This site on the target asks a binder to do two things at once. Its strands offer greasy side chains, Leu28, Val29 and Phe33, beside polar or charged ones, Lys35, Gln76, Thr78 and Gln80. The loops around them add Ser30, Thr31, Arg32, Glu74, Asn81 and Glu114. A good partner has to cover the nonpolar patch without leaving its polar neighbors unsatisfied.

The target is human neogenin, a cell-surface receptor, shown here as what may be one domain: GSSGSSGEHAPATTGPLPSAPRDVVASLVSTRFIKLTWRTPASDPHGDNLTYSVFYTKEGIARERVENTSHPGEMQVTIQNLMPATVYIFRVMAQNKHGSGESSAPLRVETQPESGPSSG
The starting design is a small helical protein: QSVEEIYYKYITLLLKAPNKKAWRKVMKKVKKVRMSKKDRKKFKEMMVQFVLDLQKNEGFEGLAKFVAEELLNGGYDLTEEEIRMLRANQ

Co-folded model of the target and the binder:
């Protein structure tokens, strides 16, 4: 139905969407943050600098949070304020002028446990 | 702006930066941030932990060494234990 078209002011136009971002990995895993990196989608029909949204949640929790890249063309994000020793599920989508494209496969990453320097 | 927000802002910039020249620019900005004595101590503690986290992850040895040197030489009031930890990983 038309109920989802409110985009508030300028709804997305109809057209082809980018494919899933490739090679999504956690390039740095800490106790309370994770850096993700990826590569451009194989298919991007407009050839524009894409923006990306990273959806993530603690394993077992349905509600996802979102973090967007700051600038078009950036293919990295640092997800902060995470719990230590906790499994998170990440997925990444590229966005063009027509909307959000295909989601990457879920990536499961566990943050490091928190410990003091001498307790290891 | 909380000390945690400052920390995450600047480690994010360091993690995005492609080379040592860019790392120097980020650390110059860090030096200009006004913080209370309490917040500066907390920030220093978080940055020491950041070095240790980098050392646990392959490919971050150069950044870890750079940040360790900045902490050792940057006028932070490091404890003896923090100095030992930073130097042991040089």
């Amino acid at each position: 139905g038309s109920s989802g078209s409110s985009g508030e002011h300028a709804p997305a136009t109809t057209g082809p969407l980018p494919s899933a971002p490739r090679d999504v990995v956690a390039s740095l895993v800490s106790t309370r943050f994770i850096k993700l990196t990826w590569r451009t989608p194989a298919s991007d029909p407009h050839g524009d600098n894409l923006t990306y949204s990273v959806f993530y949640t603690k394993e077992g929790i349905a509600r996802e949070r979102v973090e967007n890249t700051s600038h078009p063309g950036e293919m990295q994000v640092t997800i902060q304020n995470l719990m230590p020793a906790t499994v998170y599920i990440f997925r990444v989508m590229a966005q063009n002028k027509h909307g959000s494209g295909e989601s990457s496969a879920p990536l499961r990453v566990e943050t490091q446990p928190e410990s003091g320097p001498s307790s290891g | 702006q909380s000390v945690e927000e400052i920390y995450y802002k600047y480690i994010t910039l360091l993690l995005k930066a492609p080379n040592k020249k860019a790392w120097r620019k980020v650390m110059k900005k860090v030096k200009k941030v006004r913080m209370s004595k309490k917040d500066r101590k907390k920030f220093k503690e978080m940055m020491v932990q950041f070095v240790l986290d980098l050392q646990k992850n392959e490919g971050f040895e150069g950044l870890a060494k750079f940040v360790a040197e900045e902490l050792l030489n940057g006028g932070y009031d490091l404890t003896e234990e923090e100095i030992r930890m930073l130097r042991a990983n040089q």

In the starting design, helix 1 lays Tyr8, Ile11, Leu15 and Lys16 along the target's strands, while helix 3 and the loop after it bring Phe50, Asp53, Asn57 and Phe60. Everything below, structures and binding outcomes alike, is computed from modeled complexes; nothing has been measured.

## Design 1: positions 8, 15 and 60

How's binding affected by Y8N/L15V/F60Y, two substitutions on helix 1 and one in the loop after helix 3?

Result: Positively, by prediction, and all three are carried forward. Tyr8 lies on the target's Phe33 and Gln80; Asn8 keeps to Gln80 and adds a hydrogen bond to Asn81. Val15 still reaches Lys35 and now touches Leu28 too. Tyr60 stays on Leu28 and gains a hydrogen bond to Lys35. The added polar groups probably suit this mixed surface, but the three changes can't be credited separately.

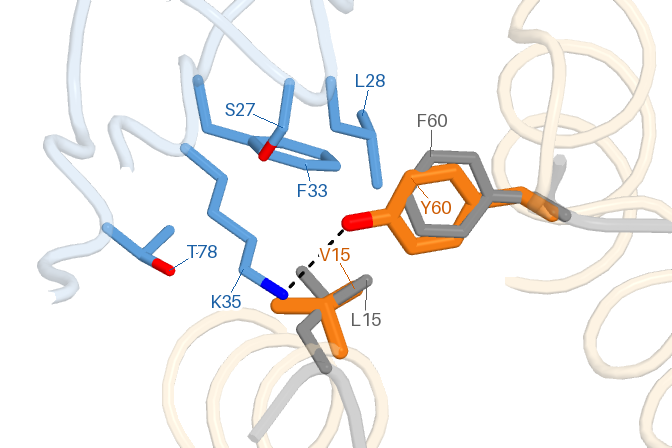
L15V and F60Y on the binder, with old side chains in gray, new ones in orange and target residues including Leu28, Phe33 and Lys35 in blue. The close-ups each come from a single predicted structure, whose polar contacts are dashed; the text counts only contacts that most of the models share.

## Design 2: position 11

Good or bad for binding: I11D, in the middle of helix 1?

Result: Bad, and by a large predicted margin, so the best design so far keeps Ile11. That side chain rests against the target's Phe33. With Asp11, the model no longer settles on a dependable placement for the binder. A likely reason is the negative charge, which is poorly suited to a spot beside a nonpolar ring.

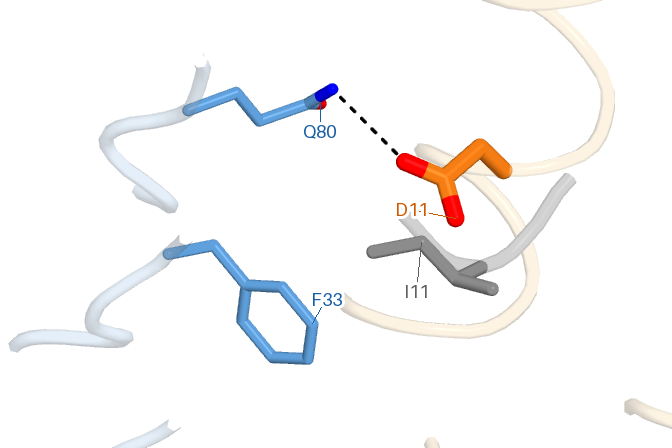
I11D on the binder, near Phe33 and Gln80 of the target.

## Design 3: positions 54, 60 and 85

Is L54I/Y60S/M85F, spread over helix 3, the following loop and helix 5, likely to strengthen binding?

Result: No, it probably weakens it badly, and none of the three is kept. Beforehand, Leu54 and Tyr60 both contact the target's Leu28, Tyr60 also bonds to Lys35, and Met85 touches Pro117. Afterward the predicted complex is too uncertain to read contacts from. Ser60 is much smaller than Tyr60 and may leave Leu28 less covered, though the blame can't be divided.

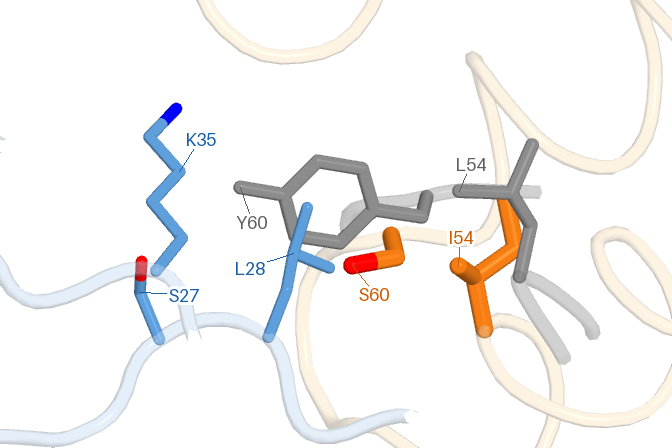
Y60S and L54I on the binder, near Ser27, Leu28 and Lys35 of the target.

## Design 4: positions 11, 16 and 57

Should I11Y/K16Y/N57I, two substitutions on helix 1 and one in the loop after helix 3, go into the affinity-maturation round?

Result: No; it seems to undermine binding severely, and the best design so far stands. Lys16 forms a salt bridge with the target's Glu74, and Asn57 hydrogen-bonds to the backbone of Val29. Tyr16 cannot supply the positive charge, nor Ile57 the hydrogen bond, which may be why the modeled pose loses its certainty. The part played by Tyr11 stays unknown.

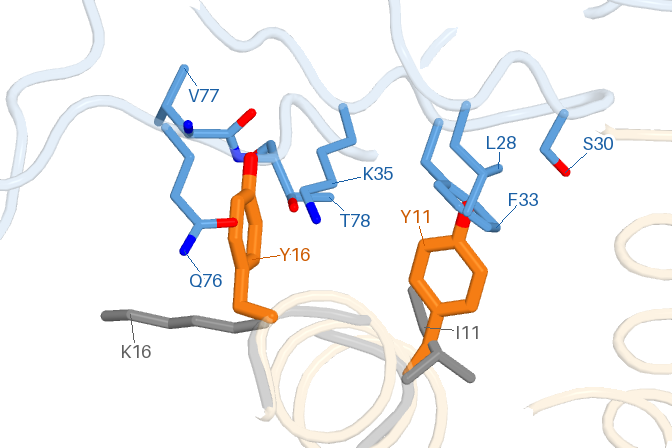
K16Y and I11Y on the binder, laid onto the earlier design's pose, near Phe33, Lys35 and Gln76 of the target.

## Design 5: positions 8, 15 and 85

With N8Y/V15L/M85R, on helix 1 and helix 5, is binding to the target tightened or loosened?

Result: Loosened, by the look of the prediction, though less drastically than in the previous design. Nothing is carried forward. Tyr8 still lies on the target's Gln80 but loses the hydrogen bonds to Gln80 and Asn81. Leu15 keeps its backbone hydrogen bond to Lys35 but not the contact with Leu28, and Arg85 finds no steady partner in place of Pro117. Fewer polar and nonpolar contacts plausibly explain the drop, without singling out one substitution.

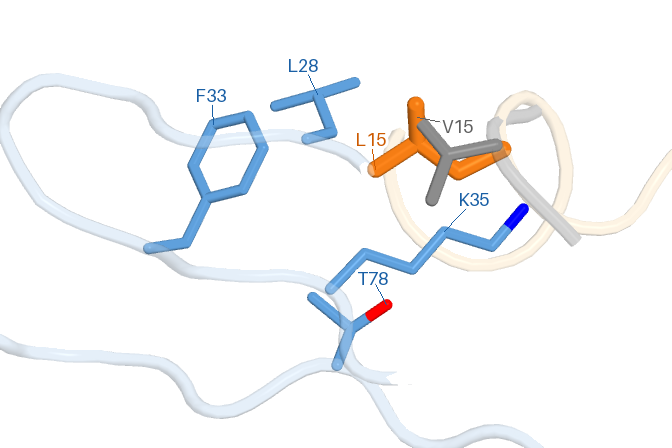
V15L on the binder, near Leu28, Phe33 and Lys35 of the target.

## Design 6: position 53

Does the D53S variant, changed on the target-facing side of helix 3, lose affinity for the target?

Result: Yes, a great deal of affinity is predicted to be lost, and Asp53 stays. Asp53 hydrogen-bonds to the target's Ser30 and sits against it. Ser53 is still polar, but it is shorter and uncharged, so it may not replace that contact. The model gives no trustworthy pose for the variant.

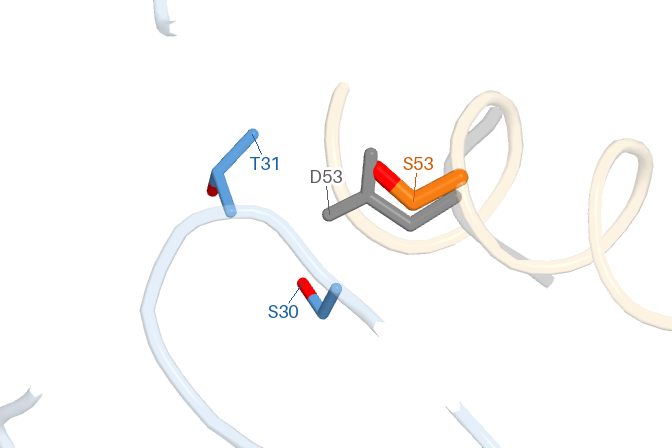
D53S on the binder, laid onto the earlier design's pose, near Ser30 and Thr31 of the target.

## Design 7: position 49

How's binding affected by Q49E, near the start of the target-facing stretch of helix 3?

Result: Positively, the model suggests, and Glu49 joins the best design so far. Gln49 has only a marginal contact with the target's Ser115. Glu49 lies against Thr31 and forms a salt bridge with Arg32. That pairing of opposite charges probably outweighs the nearness of another negative residue, the target's Glu114.

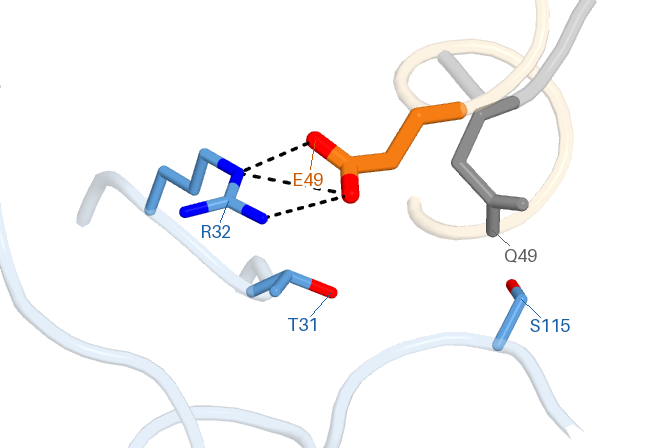
Q49E on the binder, near Thr31, Arg32 and Ser115 of the target.

## Design 8: positions 15, 50 and 60

Good or bad for binding: V15A/F50L/Y60R, on helix 1, helix 3 and the loop that follows?

Result: Bad, with a large predicted loss, and all three are dropped. Val15 and Phe50 both contact the target's Phe33, while Tyr60 covers Leu28 and bonds to Lys35. Ala15 is smaller, Leu50 lacks the aromatic ring, and Arg60 brings a positive charge toward the positive Lys35. Any of these could contribute to the unsettled pose, and the combination doesn't say which matters most.

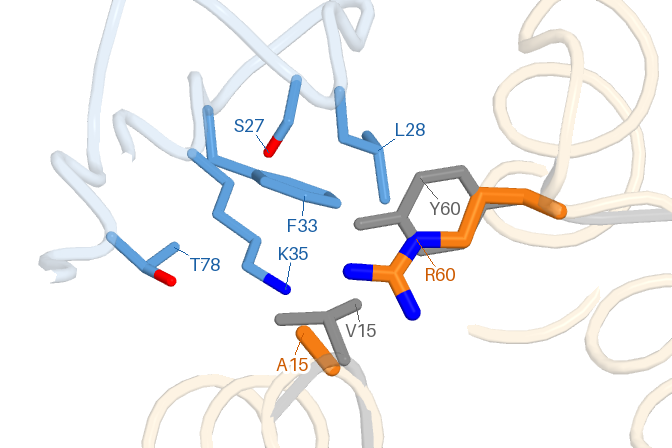
V15A and Y60R on the binder, laid onto the earlier design's pose, near Leu28, Phe33 and Lys35 of the target.

## Design 9: position 52

Is L52R, at the edge of the interface on helix 3, likely to strengthen binding?

Result: No, it probably weakens it greatly, and Leu52 is retained. Both Leu52 and Arg52 only graze the target's Ser115. The larger changes are at neighboring binder residues: Glu49 swaps its salt bridge with Arg32 for a hydrogen bond to Ser115, and Asp53 loses its hydrogen bond to Thr31. The new positive charge may disturb these two acidic residues.

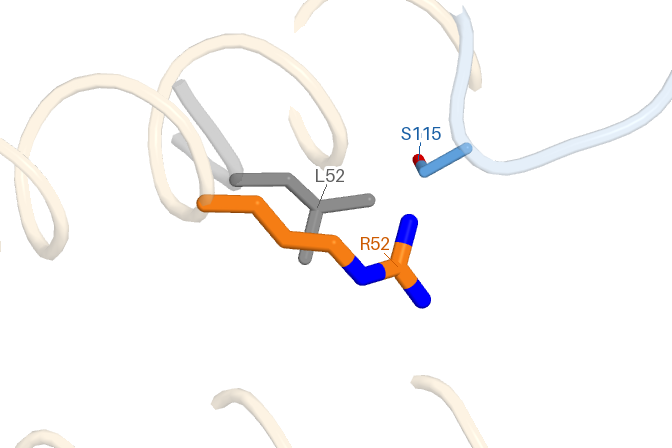
L52R on the binder, near Ser115 of the target.

## Design 10: position 53

Should D53E, on helix 3, go into the affinity-maturation round?

Result: No; it seems to undermine binding heavily, so Asp53 remains. In the best design so far, Asp53 hydrogen-bonds to the target's Ser30 and Thr31, including the backbone of Thr31. Glu53 keeps the negative charge but is longer, and the predicted pose becomes unreliable. Size as well as charge therefore appears to matter here.

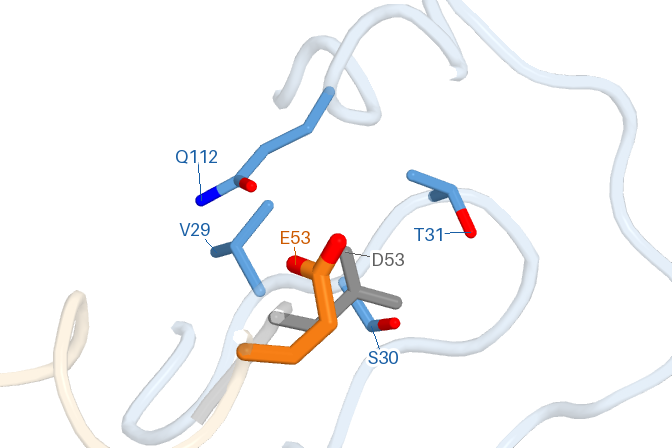
D53E on the binder, near Val29, Ser30 and Thr31 of the target.

## Design 11: position 57

With N57W, in the loop after helix 3, is binding to the target tightened or loosened?

Result: Loosened, and strongly, by the look of the prediction; Asn57 stays. Asn57 rests on the target's Leu28 and Val29 and hydrogen-bonds to the backbone of Val29. Trp57 is far bulkier and probably doesn't fit the same space, and no convincing arrangement emerges.

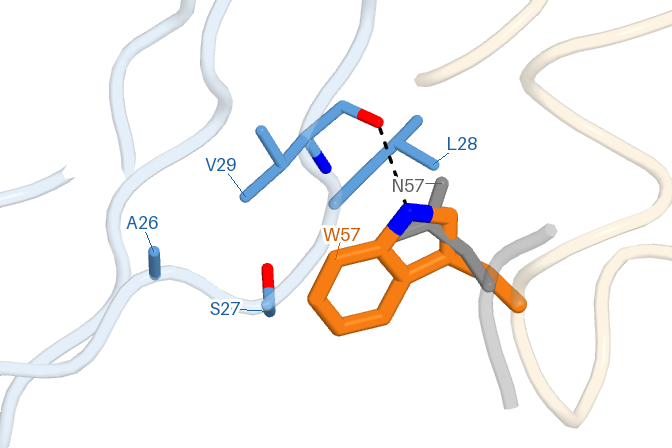
N57W on the binder, near Ser27, Leu28 and Val29 of the target.

## Design 12: position 52

Does the L52N variant, changed at the interface edge on helix 3, lose affinity for the target?

Result: No, affinity is predicted to be about the same, and with no gain to show, Leu52 is kept. Leu52 makes only a faint contact with the target's Ser115, and Asn52 makes no lasting one. With so little at stake in direct contact, a neutral polar residue is plausibly tolerated.

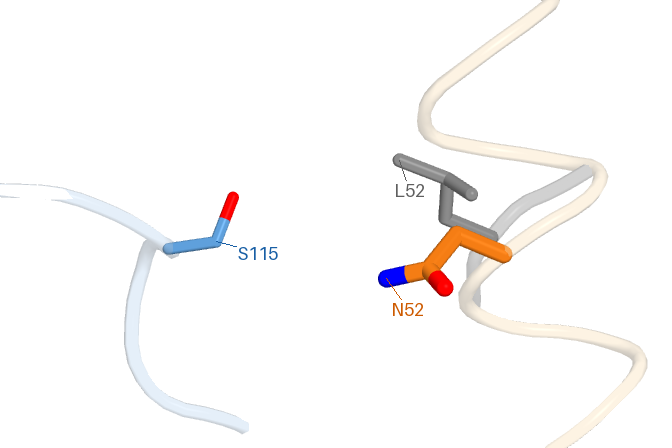
L52N on the binder, near Ser115 of the target.

## Design 13: position 12

How's binding affected by T12W, on helix 1?

Result: Negatively, with a large predicted loss, and Thr12 is retained. Thr12 hydrogen-bonds to the target's Gln80. Trp12 gives that up and lies against Thr78 instead. The bulky ring probably costs more than its new contact returns.

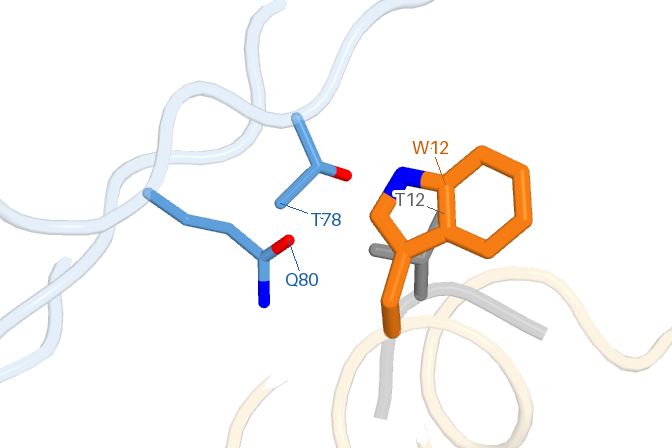
T12W on the binder, near Thr78 and Gln80 of the target.

## Design 14: position 57

Good or bad for binding: N57Q, in the loop after helix 3?

Result: Bad, and by a wide predicted margin; the best design so far is unchanged. Gln57 has the same amide group as Asn57, on a longer side chain. Yet the contacts with the target's Leu28 and Val29 can no longer be placed with confidence. The extra length is the likely problem.

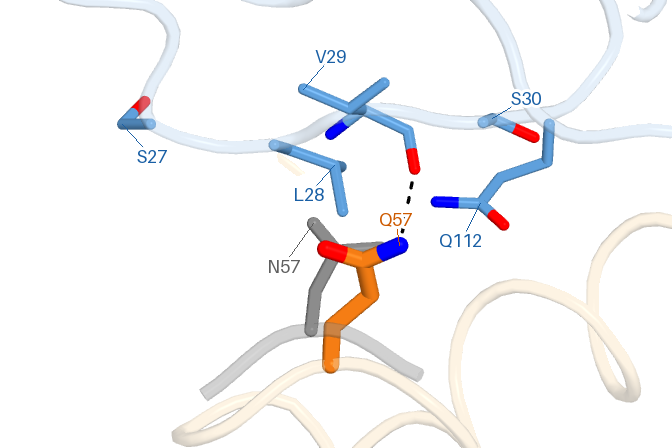
N57Q on the binder, near Leu28, Val29 and Ser30 of the target.

## Design 15: positions 8, 10 and 56

Is N8Y/Y10F/K56R, two substitutions on helix 1 and one on helix 3, likely to strengthen binding?

Result: No, it probably weakens it severely, and none is adopted. Asn8 contacts the target's Gln80 and hydrogen-bonds to Asn81, which Tyr8 may not reproduce. Tyr10 has no steady target contact and Lys56 only a slight one with Gln112, so the contacts don't fully explain so large a loss.

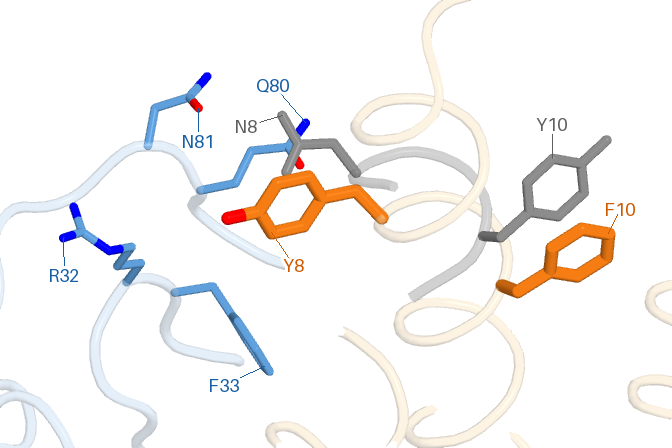
N8Y and Y10F on the binder, near Phe33, Gln80 and Asn81 of the target.

## Design 16: position 11

Should I11T, in the middle of helix 1, go into the affinity-maturation round?

Result: Yes; it seems to boost binding by a large margin, and Thr11 is carried forward. Ile11 rests on the target's Phe33. Thr11 trades that contact for a hydrogen bond to Gln80. A small, uncharged polar side chain probably suits this spot between nonpolar and polar neighbors.

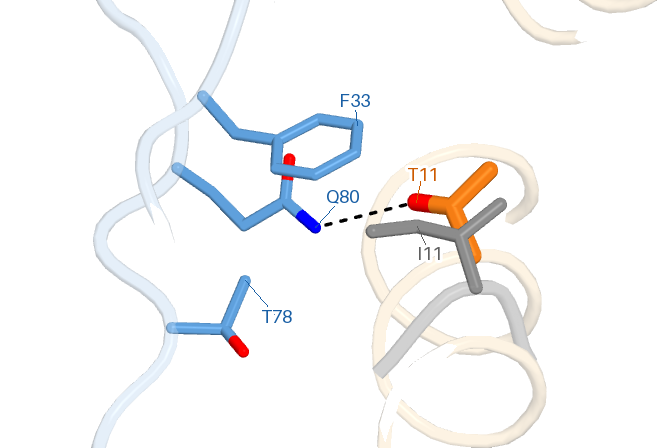
I11T on the binder, near Phe33, Thr78 and Gln80 of the target.

## The overall best

The last design is the best overall, predicted to bind far better than the starting one. It combines Y8N/I11T/L15V/Q49E/F60Y: QSVEEIYNKYTTLLVKAPNKKAWRKVMKKVKKVRMSKKDRKKFKEMMVEFVLDLQKNEGYEGLAKFVAEELLNGGYDLTEEEIRMLRANQ

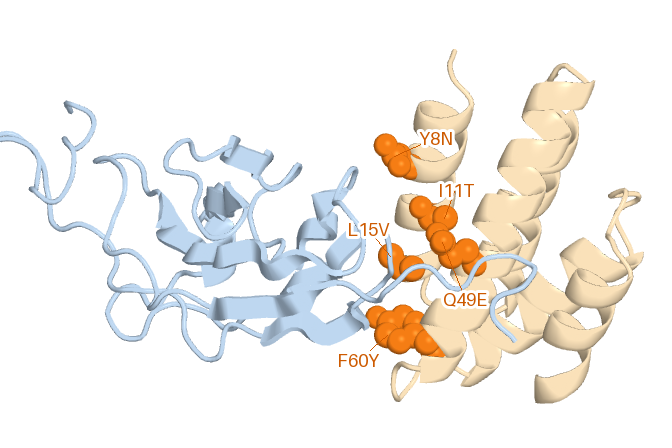
The whole final complex, with the target in pale blue, the binder in pale orange and the side chains that differ from the start as orange spheres.

## What this target wants from a binder

The predictions favor a helix 1 that meets the target's Gln80 and Asn81 with small polar side chains. Thr11 and Thr12 have the clearest support, since single substitutions test both. Asn8 looks favorable, but it was only ever changed in company. Near Phe33, position 11 appears to reject a negative charge.

On helix 3, Asp53 seems to need both its charge and its exact length, because Ser and Glu each fail there alone. Glu49 is favored opposite the target's Arg32. Asn57, in the next loop, looks equally particular: neither Trp nor Gln replaces it.

Val15, Phe50, Leu54 and Tyr60 cover the nonpolar patch around Leu28 and Phe33, and Lys16 answers Glu74. Keeping them is sensible but less certain, as their replacements came only in groups. At the edge, position 52 seems to tolerate neutral Asn but not positive Arg. Above all, the predictions advise against bulk or extra length where a compact polar side chain already makes a hydrogen bond.